# Substitutions in a nanobody against a mollusc nuclear receptor domain-containing protein

The target is a nuclear receptor domain-containing protein from Mollusca, possibly a single domain of it: MATDIVTAERPVNCKKSDAVCLVCGDRASGKHYGVLSCDGCRGFFKRSIRRNLDYVCKESGACVVDIARRNQCQACRFRKCLDMKMNKDGE

The starting nanobody, numbered sequentially along its chain: QVQLVESGGGLVQAEGSLRLSCLVSGDISSYFSLGWYRQAPGKQREFVARILIHDYIQYADSVRGRFTISKDNSKKTLYLQMGSLQPEDTAVYYCRLVDSGEYWGQGTQVTVSS

Predicted starting complex, target first:
Amino acid sequence: MATDIVTAERPVNCKKSDAVCLVCGDRASGKHYGVLSCDGCRGFFKRSIRRNLDYVCKESGACVVDIARRNQCQACRFRKCLDMKMNKDGE
Amino acid sequence: QVQLVESGGGLVQAEGSLRLSCLVSGDISSYFSLGWYRQAPGKQREFVARILIHDYIQYADSVRGRFTISKDNSKKTLYLQMGSLQPEDTAVYYCRLVDSGEYWGQGTQVTVSS
């Protein structure tokens, strides 16, 4: 029986790979606007507040915001950003 | 159905002040967005100011520093304090509430004379 346990190599300076975006559940790239978030939700929030973008949900205001569906309803994505306390002053 | 009634508009000289009110028929503490928009003759309706959830406030660049948005949950009223008014601020001002949909008031006319 071959006992060559090939340990999956981990870089010595491994990042915290378990950080998840509190908005959509994607991998977080860090804390942005005060909230662990992915680059997608970081950019989305930045555009939304900088341009005062105006979204209205076409459903019931409770659309699921996850990796697969975060682009389906901008209103619910923005609401979730604010619910998670993203704020322009939160750096 | 939610009803919105604006008031406080009128005729005012340049550099004057007005305070707009928007009385809402129901609780306003849980709306995603409470805001003011305006429409001048021959122009499209434009954003003025809004209070988002968690009291996150935004202003259009054209009114920043001159207008102040606020609300009183107990009186179910959204306010817009307008100072240093200019003829360019002449418009019908509408209040707007957003949750799972949107609601608009009928508007109140603001006219700023030179």

All structures and binding effects described here are computed predictions, and none has been measured.

## 1. Arginine in place of Tyr59

Tyr59, in the nanobody's CDR2, only grazes target Asn52. With arginine here, predicted binding is reduced, and the mutant has no reliable pose. So light a contact does not explain the loss; tyrosine may instead support the nanobody's own structure.

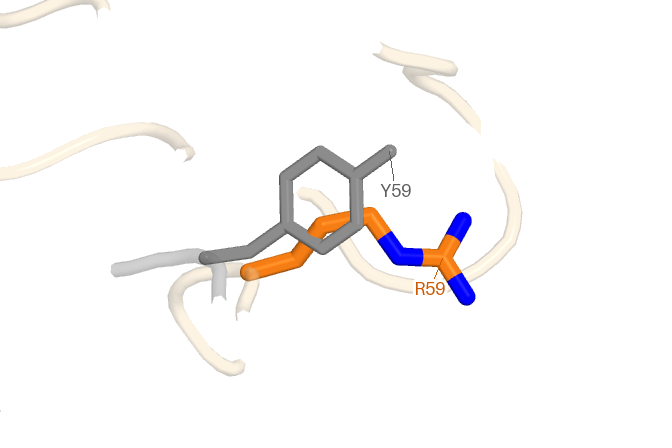
Arginine in place of Tyr59, with the old side chain gray and the new one orange; target residues, blue in these close-ups, are too distant to appear. Dashes in these pictures mark polar contacts in a single prediction; the text goes by what most predictions agree on, which may be fewer bonds.

## 2. Leucine in place of Arg50

Arg50 of CDR2 hydrogen-bonds to the backbone of target Leu53. Predicted binding is greatly reduced, and no dependable complex emerges. Leucine's side chain cannot donate a hydrogen bond, which probably matters against this polar target loop.

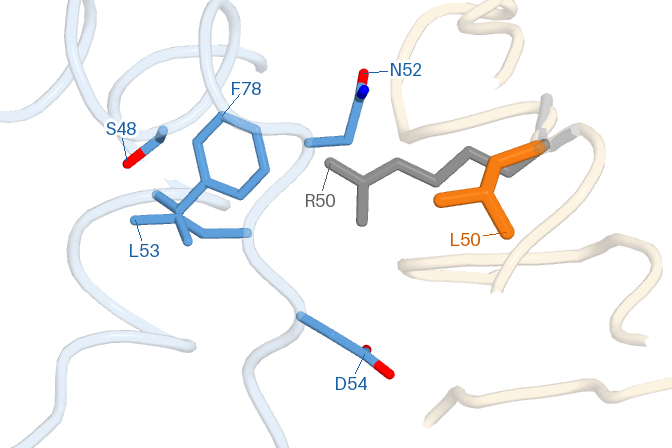
Leucine in place of Arg50, overlaid on the lead's pose near target Asn52, Leu53 and Asp54.

## 3. Tyrosine in place of Arg50

This mutant replaces the same arginine, the partner of target Leu53, with an aromatic residue. Predicted binding is reduced, and the pose is uncertain. Tyrosine can donate a hydrogen bond but presumably cannot match arginine's flexible reach and positive charge.

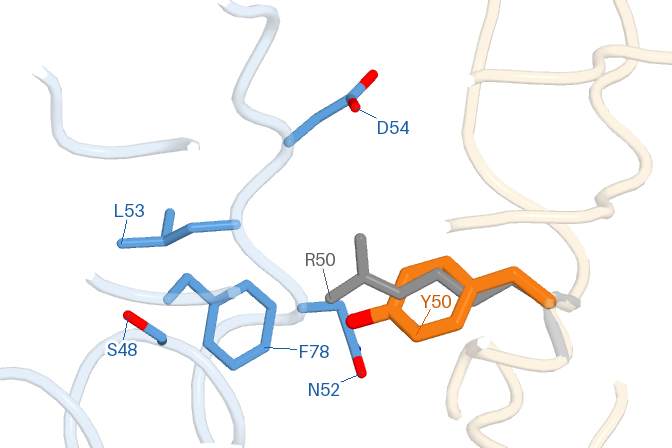
Tyrosine in place of Arg50, overlaid on the lead's pose near target Asn52, Leu53 and Asp54.

## 4. Tyrosine in place of Val98

Val98, in CDR3, brushes target Tyr55. The substitution leaves predicted binding essentially unchanged, so valine stays. The new ring packs on target Val56 and Ala75, the residue hydrogen-bonds to the Cys57 backbone, and nanobody His54 meets target Lys85. However, nanobody Tyr56 and Ser100 lose their packing on target Leu82 and Ser60, respectively. Gains and losses seem to cancel.

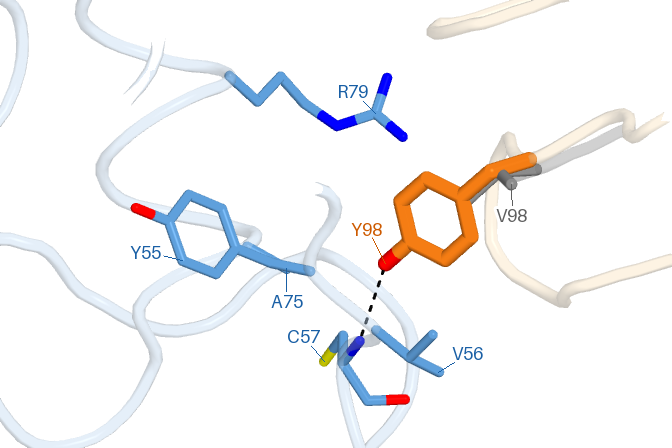
Tyrosine in place of Val98, with target Tyr55, Val56, Cys57 and Ala75.

## 5. Leucine in place of Phe32

Phe32 of CDR1 lies against Phe78, Arg79 and Leu82 on a target helix. Predicted binding is improved, and this mutant becomes the current lead. Leu32 packs only on Arg79, but nanobody Arg50 gains a hydrogen bond to the target Ser48 backbone, and nanobody Gln58 packs on target Ile49. The smaller side chain may let CDR2 settle closer.

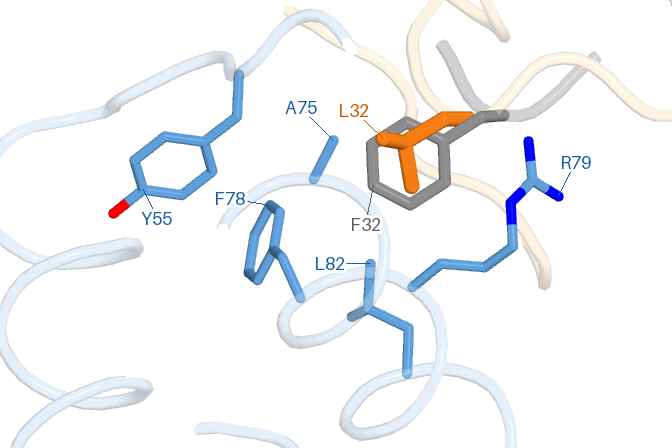
Leucine in place of Phe32, with target Phe78, Arg79 and Leu82.

## 6. Aspartate in place of Gly101

Gly101, in CDR3, makes marginal contact with target Val56. Aspartate reduces predicted binding. The contact remains just as faint, so the cost may lie in losing glycine's backbone freedom.

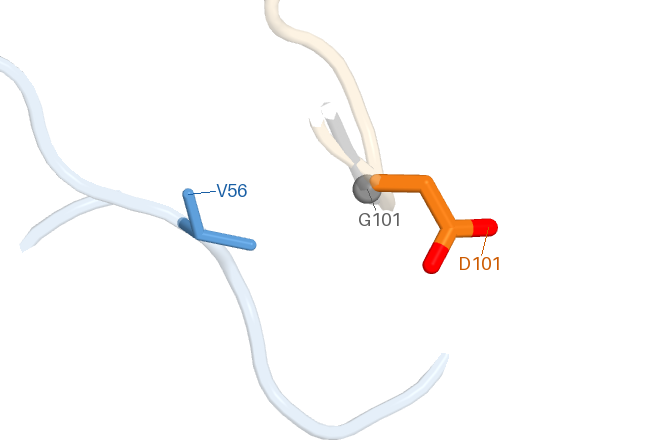
Aspartate in place of Gly101, with target Val56.

## 7. Serine in place of Gln58

Gln58 of CDR2 packs on target Ile49 and hydrogen-bonds to its backbone and to target Asn52. Predicted binding is about the same, and the lead keeps glutamine. Serine loses Ile49 but retains the Asn52 bond, while nanobody Asp99 gains a salt bridge to target Arg79. A small polar residue appears sufficient here.

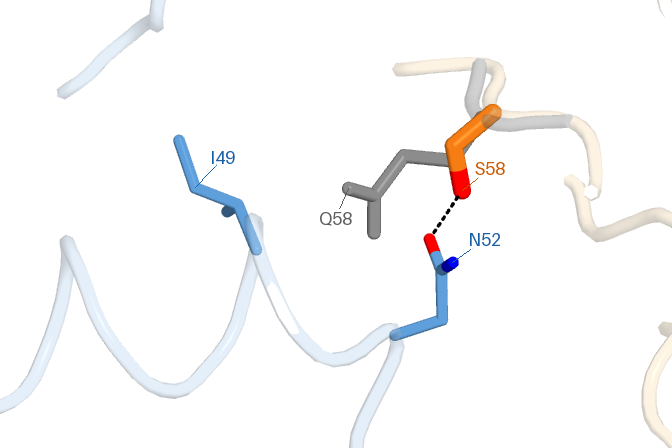
Serine in place of Gln58, with target Ile49 and Asn52.

## 8. Tyrosine in place of Ser100

Ser100, in CDR3, rests on target Ser60. For this mutant, predicted binding is reduced. Tyrosine covers both target Ser60 and Gly61, and nanobody Asp99 forms a salt bridge to target Arg79. These added contacts leave the decline unexplained.

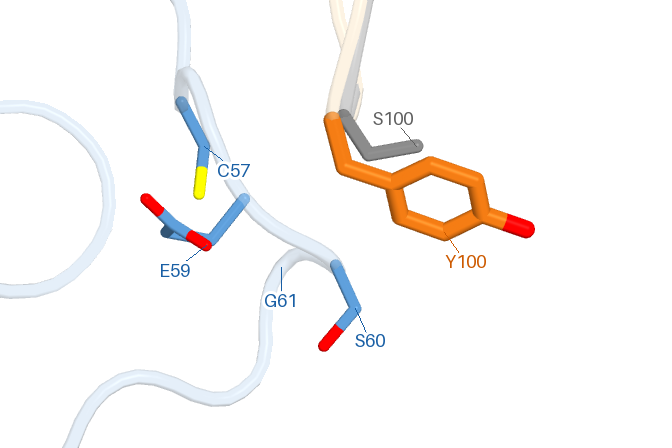
Tyrosine in place of Ser100, with target Glu59, Ser60 and Gly61.

## 9. Proline in place of Asp99

In the current lead, Asp99 of CDR3 only skims target Cys57 and Arg79. Proline brings a sharp reduction in predicted binding. It lightly touches target Tyr55, Val56 and Cys57, while nanobody Tyr56, Ser100 and Glu102 lose their packing on target Ile49, Ser60 and Val56, respectively. Its rigid ring probably reshapes CDR3 and shifts the wider interface.

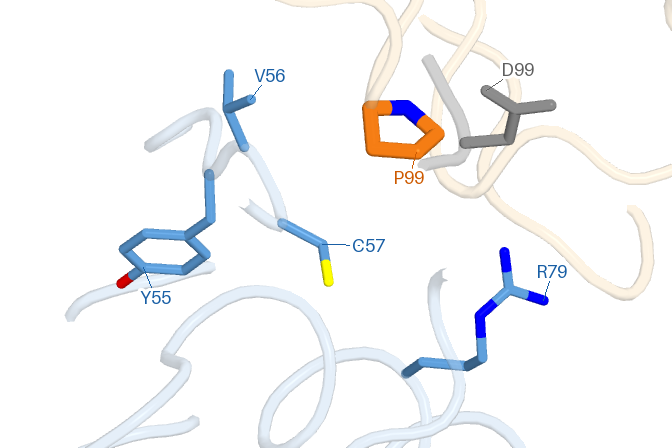
Proline in place of Asp99, with target Tyr55, Val56, Cys57 and Arg79.

## 10. Tryptophan in place of Glu102

Glu102 of CDR3 packs against target Val56. Predicted binding is strongly reduced, with no trustworthy pose. Although valine is hydrophobic, the site may have too little room for an indole ring, or the acidic group may be needed.

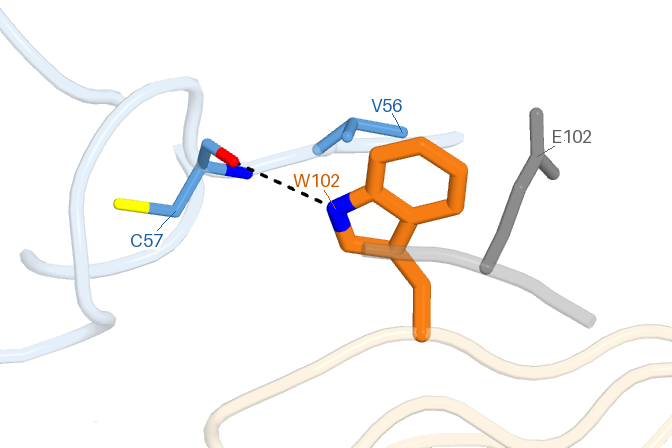
Tryptophan in place of Glu102, with target Val56 and Cys57.

## 11. Proline in place of Ser33

Ser33, in CDR1, hydrogen-bonds to target Asp54. The mutant shows greatly reduced predicted binding and cannot be placed with confidence. Proline has neither a hydroxyl nor a backbone NH to donate, and it may also distort the loop.

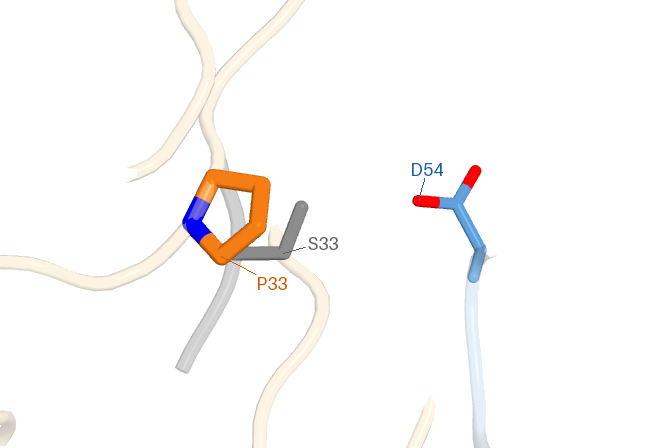
Proline in place of Ser33, with target Asp54.

## 12. Glycine in place of Arg96

Arg96 of CDR3 forms a salt bridge with target Asp54. Here predicted binding is severely reduced, and the pose is unreliable. Removing the side chain probably deprives Asp54 of an important charged partner and may loosen CDR3.

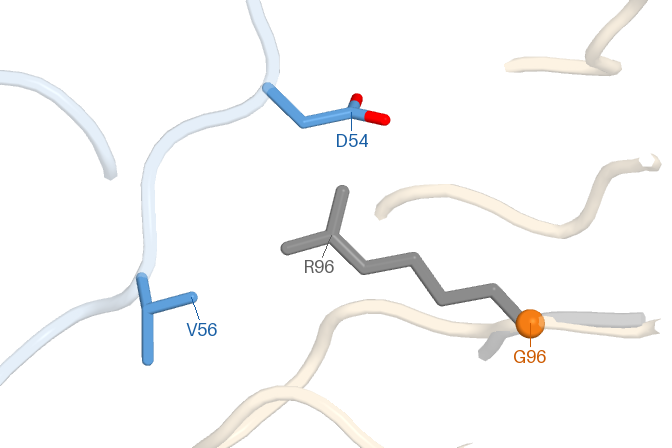
Glycine in place of Arg96, overlaid on the lead's pose near target Asp54 and Val56.

## 13. Aspartate in place of Glu102

This substitution shortens the CDR3 side chain that rests on target Val56 while keeping its charge. Predicted binding is greatly improved, making this the current lead. Asp102 still packs on Val56, so the contacts do not account for the gain. Together with the tryptophan mutant, it suggests that a compact acidic residue fits best.

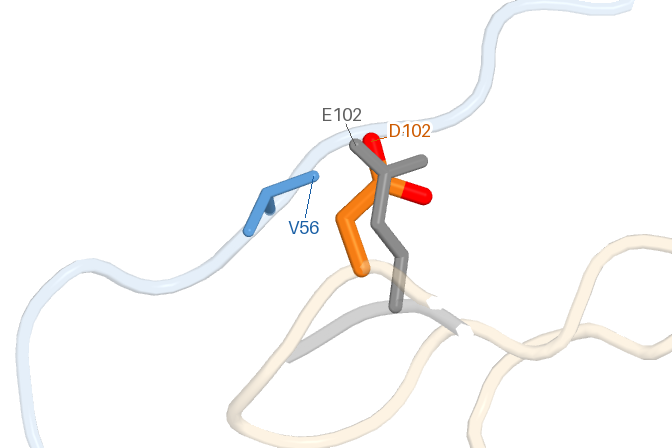
Aspartate in place of Glu102, with target Val56.

## 14. Arginine in place of Ser100

Ser100 of CDR3 still lies against target Ser60. Arginine improves predicted binding and joins Leu32 and Asp102 in the current lead. It packs on target Ser60 and Gly61. Nanobody Leu32 now reaches target Phe78, and nanobody Asp99 makes a backbone-to-backbone hydrogen bond with target Cys57, although framework Arg64 comes close to the like-charged target Lys88.

Tyrosine touched the same target residues in an earlier lead without benefit, so coverage alone is an unlikely explanation. Arginine's flexibility, or its charge near target Glu59, may matter more.

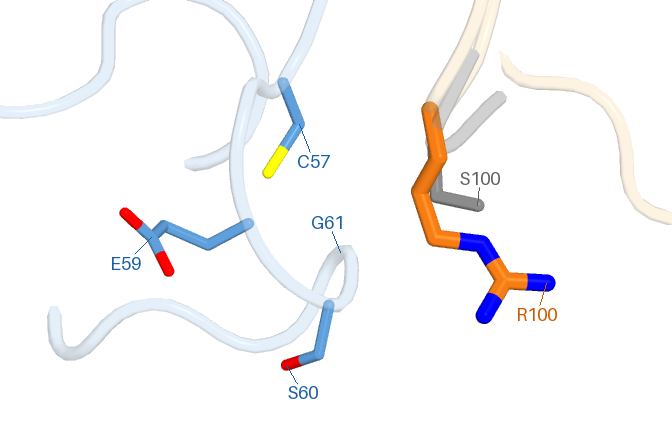
Arginine in place of Ser100, with target Glu59, Ser60 and Gly61.

## 15. Phenylalanine in place of Arg50

In the current lead, Arg50 of CDR2 hydrogen-bonds to the backbones of target Ser48 and Leu53, packs on Asn52 and Phe78, and forms a salt bridge with Asp54. Predicted binding is greatly reduced, and no credible pose is found. As with leucine and tyrosine, an uncharged side chain seems unable to take over this polar network.

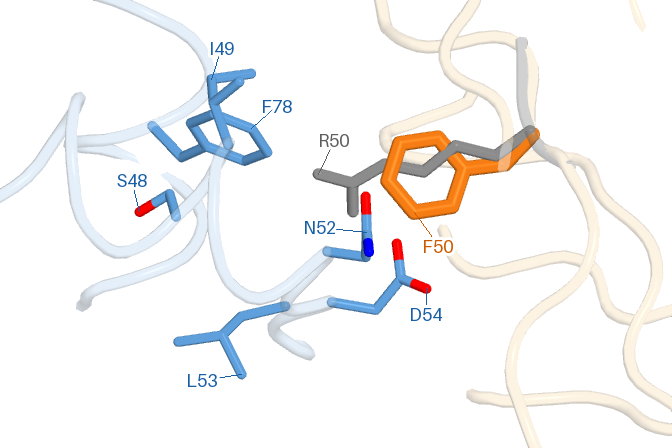
Phenylalanine in place of Arg50, overlaid on the lead's pose near target Ser48, Leu53, Asp54 and Phe78.

## 16. Proline in place of Leu52

Leu52, in CDR2, packs on target Phe78 and Leu82. The result is a steep reduction in predicted binding, with the pose left in doubt. Proline probably fails to reach this hydrophobic patch and may strain the CDR2 backbone.

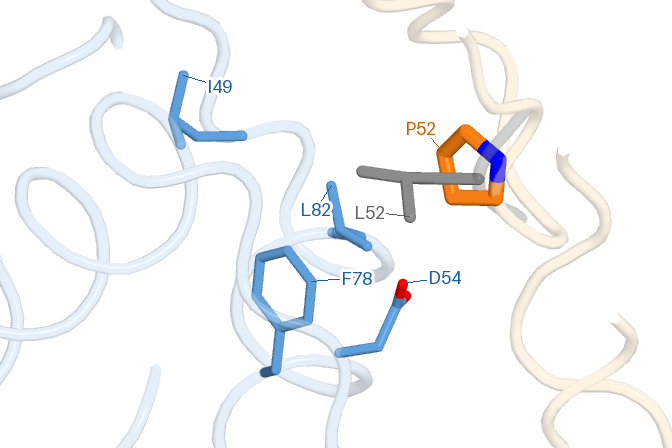
Proline in place of Leu52, overlaid on the lead's pose near target Phe78 and Leu82.

## 17. Leucine in place of Gln58

Gln58 of CDR2 still packs on target Ile49 and hydrogen-bonds to its backbone and to target Asn52. With leucine, predicted binding is reduced. The Ile49 packing survives, but the hydrogen bonds go. Nanobody Arg96 gains packing on target Asp54, while nanobody Arg50, Tyr56 and Val98 lose theirs on target Phe78, Ile49 and Val56, respectively. Since serine was tolerated, the Asn52 bond appears more valuable than the Ile49 packing.

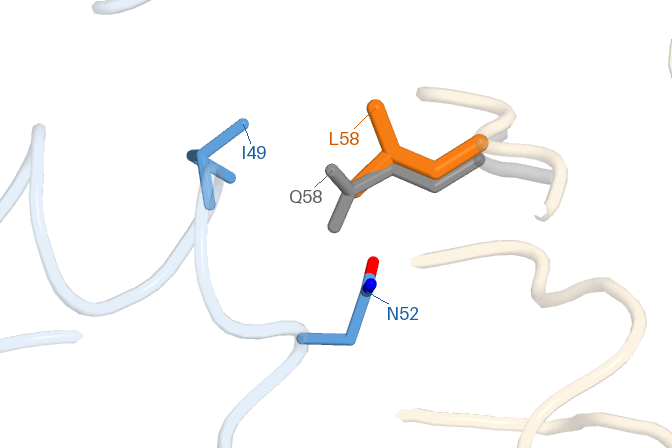
Leucine in place of Gln58, with target Ile49 and Asn52.

## The final design and what the target favors

The best design carries Leu32, Arg100 and Asp102. Its predicted binding is greatly improved over the start, and its interface is modelled with confidence.

Final sequence: QVQLVESGGGLVQAEGSLRLSCLVSGDISSYLSLGWYRQAPGKQREFVARILIHDYIQYADSVRGRFTISKDNSKKTLYLQMGSLQPEDTAVYYCRLVDRGDYWGQGTQVTVSS

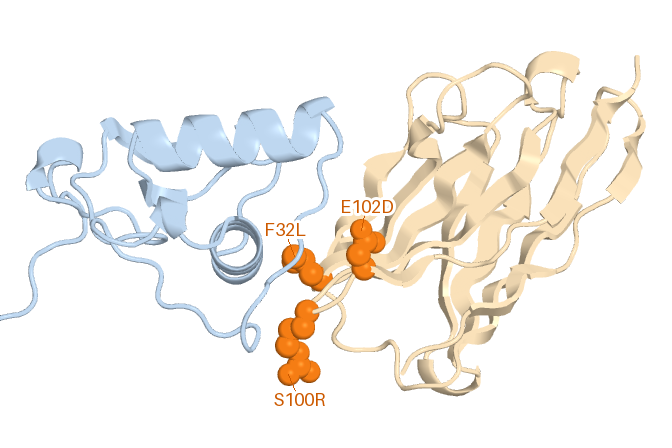
The final complex, with the target pale blue, the nanobody pale orange and the substituted side chains as orange spheres.

The predictions favor surrounding target Asp54 with positive charges and hydrogen-bond donors: nanobody Arg50, Arg96, Ser33 and the untested framework Tyr37. Target Asn52 suits a polar partner at nanobody position 58, either glutamine or serine.

The target helix bearing Phe78 and Leu82 calls for hydrophobic packing, supplied by nanobody Leu32 and Leu52 alongside the untested Ile53 and Tyr56. At position 32, leucine is preferred to phenylalanine. Along the target loop from Val56 to Gly61, the predictions favor a CDR3 with arginine at 100, glycine at 101 and a short acidic side chain at 102.

They disfavor uncharged replacements for Arg50 or Arg96, proline at 33, 52 or 99, large aromatics at 100 or 102, leucine at 58 and arginine at 59. Extra contacts alone are a poor guide to predicted binding on this surface.